Engineer: What is the target, and where does the binder sit?

Analyst: The target is YybR, a putative bacterial helix-turn-helix transcriptional regulator. A nanobody is modelled against a largely helical surface, where hydrophobic side chains lie beside several arginines. Every structure and outcome here is a prediction, untested by experiment.

Engineer: These are the sequences, each numbered sequentially, with no antibody scheme.

Target: MKTAKEGMISSDRHVEVTTPMAEDTVTAMNDGVDEWVANDFAGSCPVRDVLDRIGDKWSVLVILRLGRRTERFRQLLRAVDGISQRMLTVTLRGLERDGLVHREVQPTSPPTVEYSLTPLGQSLLSHITGLATWAVAQEADIKSARQDYDNKHDQA

Starting nanobody: EVQLVESGGGLVQTGGSLRLSCTASGSISDFLFIGWYRQVPGTQYELVAGINNDGRIDYEDSVKGRFTISRDNAKNTLYLQMNSLKPEDTGMYYCAGLDGGVIKFSWGQGTQVTVSS

Predicted starting complex, target first:
Amino acid sequence: MKTAKEGMISSDRHVEVTTPMAEDTVTAMNDGVDEWVANDFAGSCPVRDVLDRIGDKWSVLVILRLGRRTERFRQLLRAVDGISQRMLTVTLRGLERDGLVHREVQPTSPPTVEYSLTPLGQSLLSHITGLATWAVAQEADIKSARQDYDNKHDQA
Amino acid sequence: EVQLVESGGGLVQTGGSLRLSCTASGSISDFLFIGWYRQVPGTQYELVAGINNDGRIDYEDSVKGRFTISRDNAKNTLYLQMNSLKPEDTGMYYCAGLDGGVIKFSWGQGTQVTVSS
Repeated sequence: MKTAKEGMISSDRHVEVTTPMAEDTVTAMNDGVDEWVANDFAGSCPVRDVLDRIGDKWSVLVILRLGRRTERFRQLLRAVDGISQRMLTVTLRGLERDGLVHREVQPTSPPTVEYSLTPLGQSLLSHITGLATWAVAQEADIKSARQDYDNKHDQA
Repeated sequence: EVQLVESGGGLVQTGGSLRLSCTASGSISDFLFIGWYRQVPGTQYELVAGINNDGRIDYEDSVKGRFTISRDNAKNTLYLQMNSLKPEDTGMYYCAGLDGGVIKFSWGQGTQVTVSS
């Protein structure tokens, strides 16, 4: 972040603070919340990885499309509105690396590459549809809350 | 875009039964989620029962044991069997779901259920 670009050469008055590991890592062993915080300081945790995936628009759209059926690359490219070929390639590689998508070369002539959800990917899809269902159910309440906020902050 | 059409609503006395049907203009198996919603007067839309892509079924707590959701993929039809109906079940019932073909939440036009005391 800031140190890579901003910390060039002339920042000699900085008190460079290394995180004191002893105090920050003494969180409760049996508390899943504290464990998540410690893992974030260590740079990776499974909860953050899943939240990053769900927060990636392209990954979600690809998972939704593959939930219906197995697809070829060009089918996905046409189906996911606005995705570039490069972004679809990156997205599929990430999903495959995470074990959510299976890539298979079919023994055709010429060979055909197909993508499908793994069982893990199908499980994640169930939770994504749960969020979509929640959003639909709460739409009116969310709109009312926005209107109340906007009325209080936009009074003339 | 797949259209959903509900039927089977009507007027029924407390303790009675109704069976709702929802017919899809395309393949119902293409839905990543499909279920029944209701709007009870004075409330927001409420998911009553739904079927996920993996076949898992969820029910709203107030209808568990009284309502049964099912689907017939060959007929492209979703059903809701409603037993032991109560006045608080009164509302407009909608078939709705996440259409995997267009990645869009689709709604039917609804069918009225009225449960009289």

Each trial is compared with the reference, the best design so far. What do L98Y and V102P do in the binder's CDR3?

Analyst: Computed binding goes down. Leu98 only grazes target Leu64 and Thr129, as Val102 does target Arg65, and the variant has no reliable pose. Tyrosine's bulk or proline's rigidity could disturb the loop, but the trial cannot separate them.

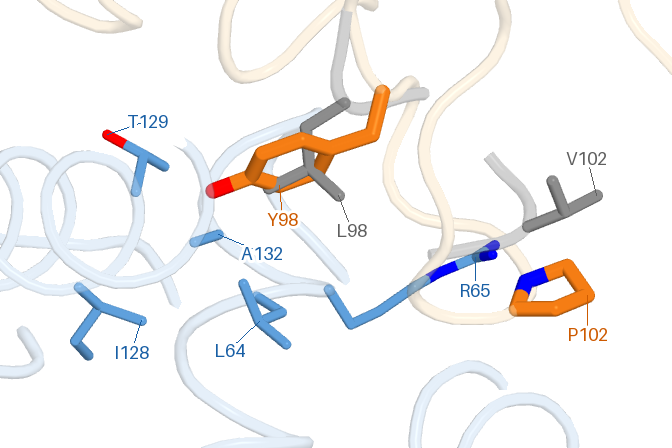
L98Y and V102P, with old side chains gray and new ones orange, near target Leu64, Arg65 and Thr129 in blue. Here and below, any dashes link polar atoms that lie close in one sampled model; a bond that most other predictions lack is treated as absent in the text.

Engineer: And F33V in CDR1 with F105A in CDR3?

Analyst: The pair lowers computed binding. Phe33 rests against target Thr133 and Phe105 against target Val136. With both rings gone, the binder cannot be placed confidently, perhaps because the smaller side chains cover too little of that helix.

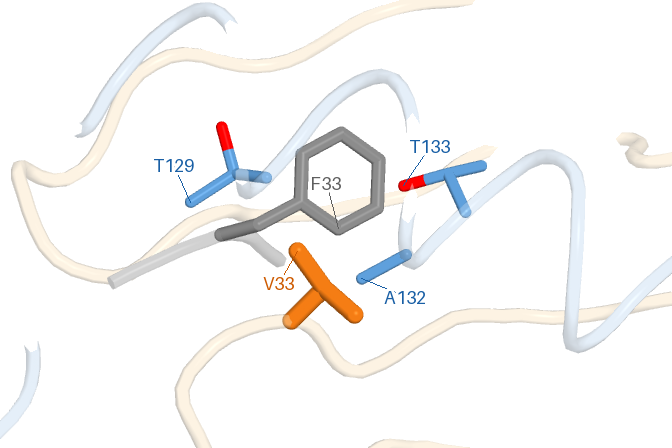
F33V beside target Thr129, Ala132 and Thr133.

Engineer: What about N53L in CDR2?

Analyst: Computed binding stays about level, so the reference is kept. Asn53 hydrogen-bonds to target Gln122 and Ser126 and touches Leu125, whereas leucine lies against target Gly67. Binder Asp30 gains a salt bridge to target Arg68, which may offset the lost bonds.

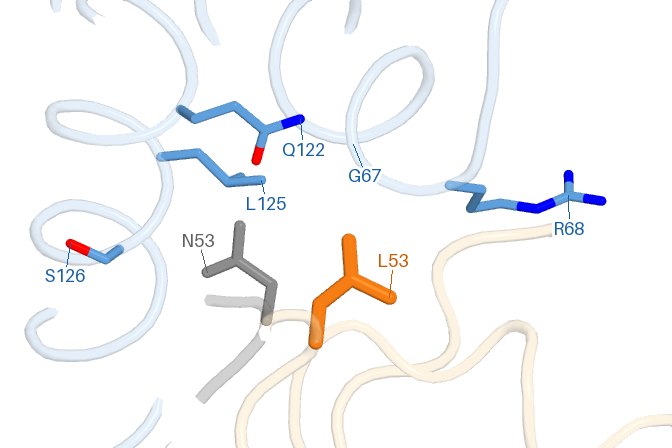
N53L among target Gly67, Gln122, Leu125 and Ser126.

Engineer: How does G100D in CDR3 fare?

Analyst: Computed binding goes down sharply. Gly100 brushes target Arg65 and Arg68, so an acid might seem suitable, yet no dependable pose emerges. The contacts do not explain the drop.

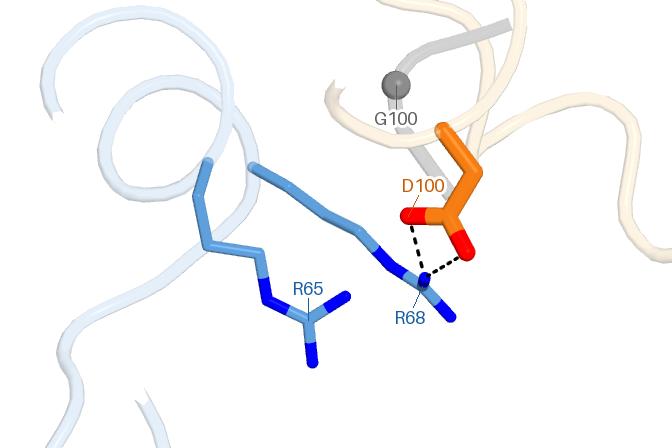
G100D near target Arg65 and Arg68.

Engineer: What happens with N53Y and V102A?

Analyst: Computed binding goes up, and both substitutions enter the reference. Tyr53 trades asparagine's hydrogen bonds for one to the backbone of target Gln122 and one from its own backbone to target Arg68, while lying against target Leu125 and Ser126. Ala102 loses valine's light touch on target Arg65, and binder Ile103 now reaches target Val80. A ring that can both pack and hydrogen-bond plausibly suits this partly polar patch, though neither substitution is isolated.

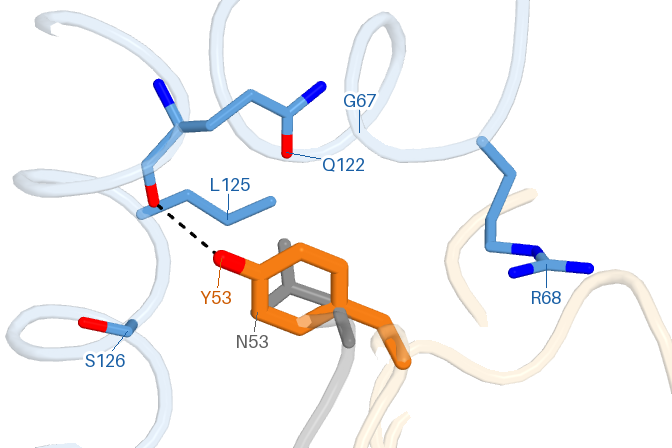
N53Y with target Arg68, Gln122, Leu125 and Ser126.

Engineer: On that reference, what does G100T do?

Analyst: It brings computed binding down. Glycine lightly touches target Leu64 and Arg65, and the threonine variant has no trustworthy placement. Its branched side chain may fit this part of the loop poorly.

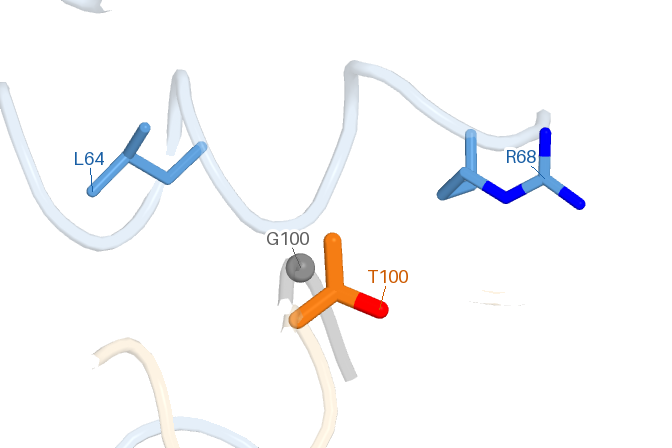
G100T near target Leu64 and Arg68.

Engineer: And G100S together with F105L?

Analyst: Computed binding falls a long way. In the reference, Gly100 skims target Leu64 and Arg65 and Phe105 covers target Val136; the variant's pose is uncertain. Either the added side chain or the lost ring could be responsible.

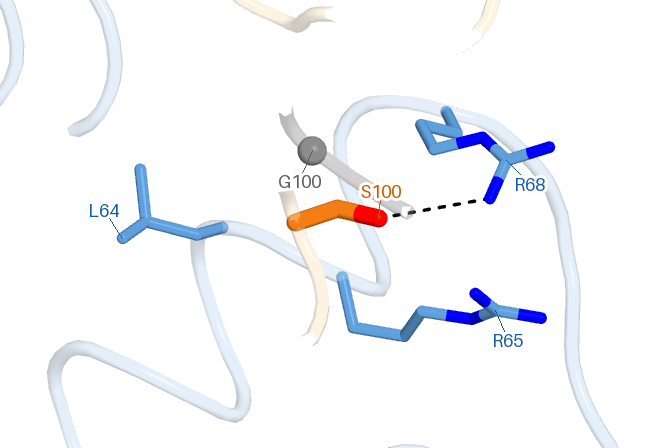
G100S near target Leu64, Arg65 and Arg68.

Engineer: What comes of L98T and I103M, both in CDR3?

Analyst: There is a large drop in computed binding. Leu98 has only glancing contact with target Leu64, Thr129 and Ala132, while Ile103 nestles against target Leu64, Arg65 and Val80. The new contacts cannot be read reliably. Flexible methionine may fill isoleucine's place less well, or polar threonine may unsettle the loop.

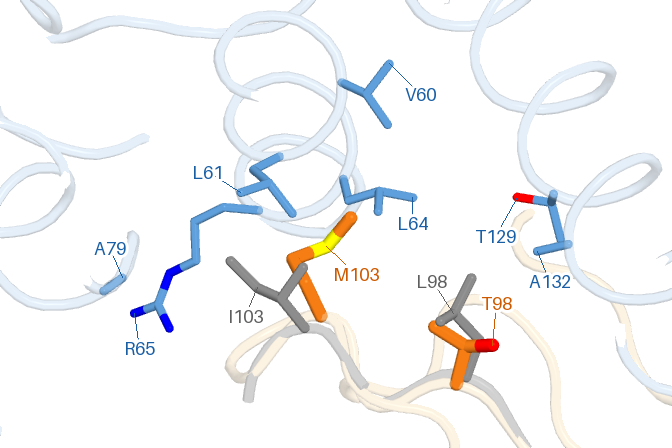
I103M and L98T, laid onto the earlier design's pose, near target Leu61, Leu64, Arg65 and Thr129.

Engineer: How about L32R and F33L in CDR1?

Analyst: Computed binding goes down steeply. Leu32 sits among target Leu64, Gly67, Arg68 and Leu125, and Phe33 meets target Thr133. The variant finds no convincing pose. Arginine would put a positive charge among leucines and beside another arginine, a plausible cost, though losing the ring may also matter.

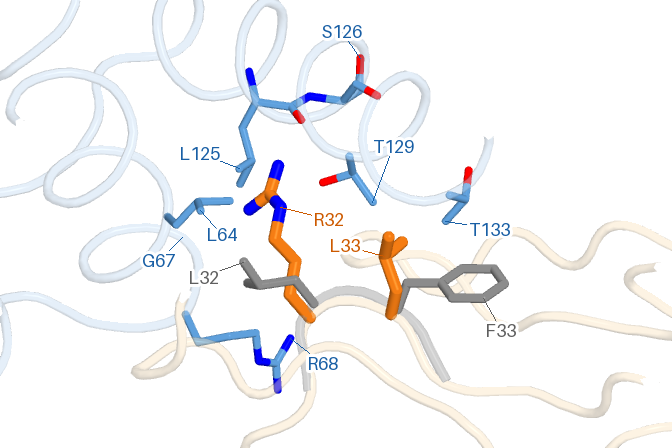
L32R and F33L, laid onto the earlier design's pose, near target Leu64, Arg68, Leu125 and Thr133.

Engineer: What does S29W do in the same loop?

Analyst: It raises computed binding and is carried forward. Trp29 keeps serine's backbone hydrogen bond to target Arg68 and adds packing against that residue. A broad aromatic ring suits arginine's flat, charged group, which may explain the gain. Binder Leu32 also reaches target Thr129, and binder Tyr53 settles against target Gly67, moving its hydrogen bond from the backbone of target Gln122 to that of Gly67.

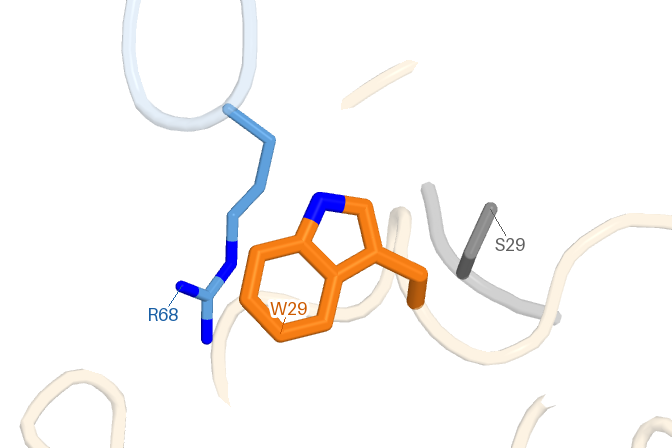
S29W beside target Arg68.

Engineer: And F105D?

Analyst: Computed binding goes far down. Phe105 leans on target Val136, and with aspartate the binder has no clear placement. A short, charged side chain is probably a poor partner for that hydrophobic surface.

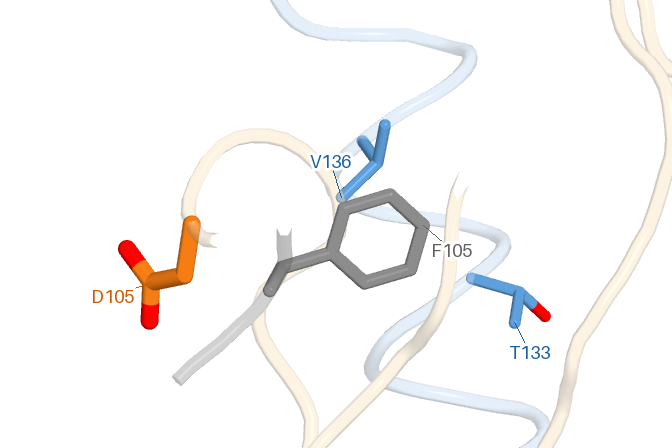
F105D, laid onto the earlier design's pose, near target Thr133 and Val136.

Engineer: What is the effect of L32M?

Analyst: Computed binding drops sharply, and the pose shifts. Leu32 spans target Leu64, Gly67, Arg68, Leu125 and Thr129; methionine keeps only Leu64 and Thr129, adding Ile128 and Ala132. Binder Leu98 gains packing against target Ala132, but binder Phe33 leaves target Thr133, and binder Tyr53 loses its backbone bond to target Arg68 and its contact with Gln122. Leucine's shape seems to keep the surrounding contacts aligned in a way that hydrophobicity alone does not.

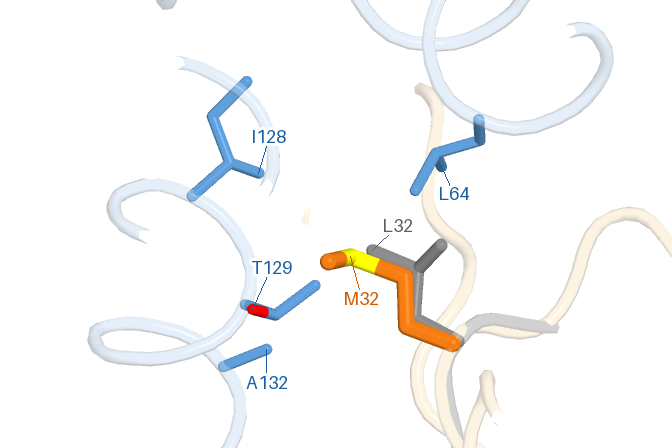
L32M, with the old binder laid onto the new pose, near target Leu64, Ile128, Thr129 and Ala132.

Engineer: And L32G?

Analyst: That also sends computed binding far down. Glycine has no side chain to replace leucine's reach from target Leu64 to Leu125, and no reliable pose remains. The likely cost is lost packing, perhaps with a looser CDR1.

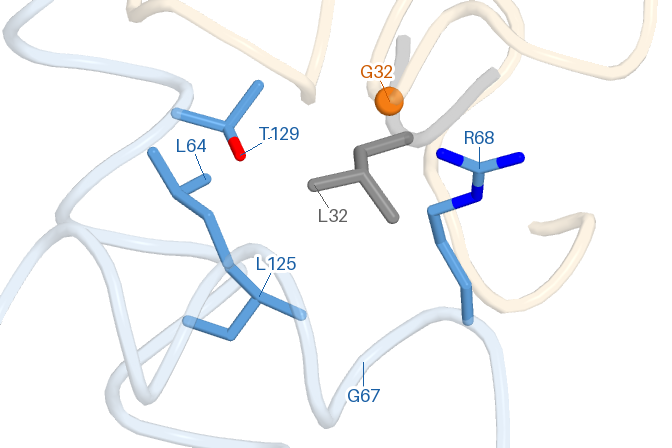
L32G among target Leu64, Gly67, Arg68, Leu125 and Thr129.

Engineer: What about G100S alone?

Analyst: Computed binding goes up, making this the reference. Where glycine merely grazes target Leu64, Arg65 and Arg69, serine hydrogen-bonds to the backbones of Leu64 and Arg65, and to Arg69 through both its side chain and backbone. Binder Tyr53 loses its backbone bond to target Arg68. A small, unbranched hydroxyl side chain may fit where aspartate and threonine do not. This casts suspicion on F105L in the earlier pair, although those trials all lack Trp29.

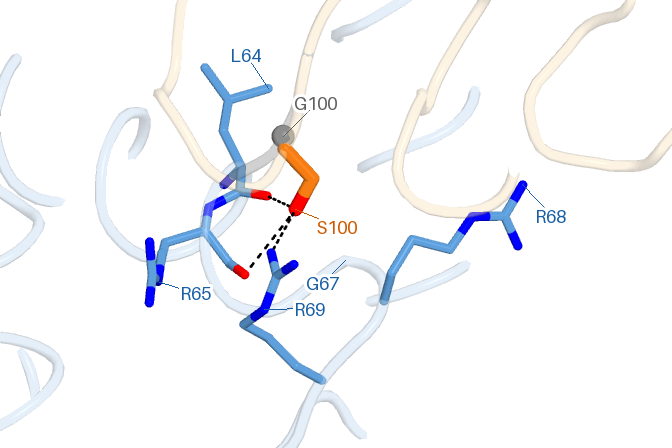
G100S with target Leu64, Arg65, Gly67, Arg68 and Arg69.

Engineer: How does A102I fare?

Analyst: Computed binding goes down by a wide margin. Neither alanine nor isoleucine touches the target steadily, but binder Ser100 loses its bonds to the backbones of target Leu64 and Arg65. The effect appears indirect, with the bulkier residue possibly reshaping CDR3.

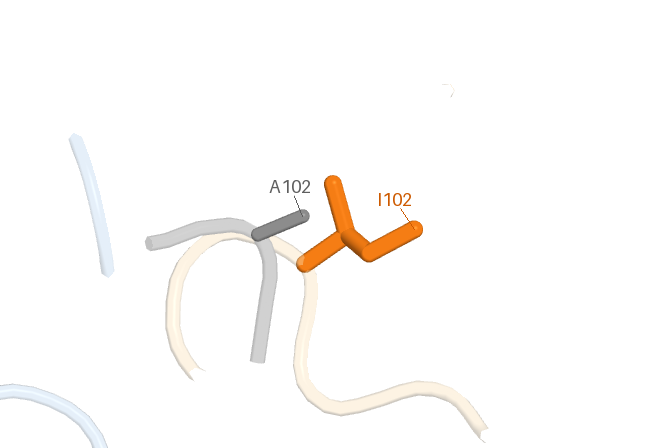
A102I, with no target residue close enough to be drawn.

Engineer: Which design is best overall?

Analyst: The one carrying S29W, N53Y, G100S and V102A. Its computed binding is far above the starting design's, and its interface is predicted with moderate confidence.

Final nanobody: EVQLVESGGGLVQTGGSLRLSCTASGSIWDFLFIGWYRQVPGTQYELVAGINYDGRIDYEDSVKGRFTISRDNAKNTLYLQMNSLKPEDTGMYYCAGLDSGAIKFSWGQGTQVTVSS

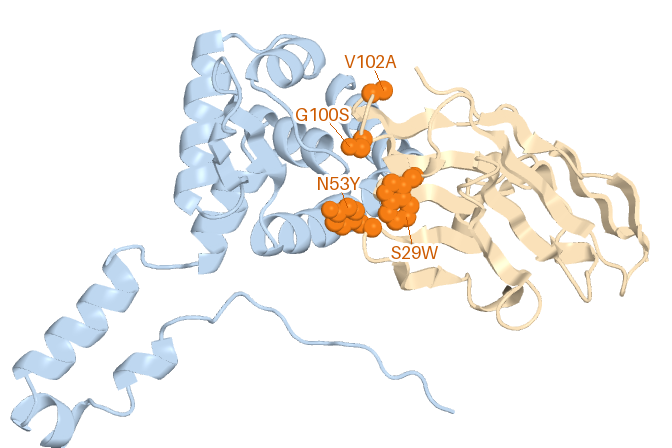
The final complex, with the target pale blue, the binder pale orange and side chains that differ from the start as orange spheres.

Engineer: So what does this target want from a binder?

Analyst: The predictions favor a closely fitted hydrophobic centre. Binder Leu32 lies between target Leu64 and Leu125, and binder Ile103 meets target Leu61, Leu64, Arg65 and Val80. Aromatic rings extend that surface, with binder Phe33 on target Thr133, and binder Phe105 and framework Trp107 on target Val136. The evidence for Phe33 and Ile103 is less direct, since they change only in pairs.

Around the target's arginine-bearing loop, they favor tryptophan at binder position 29 against target Arg68, tyrosine at 53 for packing and hydrogen bonding, and serine at 100 to bond with the target backbone and Arg69. A small residue at binder position 102 appears to preserve serine's bonds to that backbone.

They argue against lengthening or removing the binder's Leu32 side chain, aspartate at 100 or 105, threonine at 100 and isoleucine at 102. Even beside the target's arginines, shape and hydrogen-bond geometry seem a better guide to predicted binding than simply adding negative charge.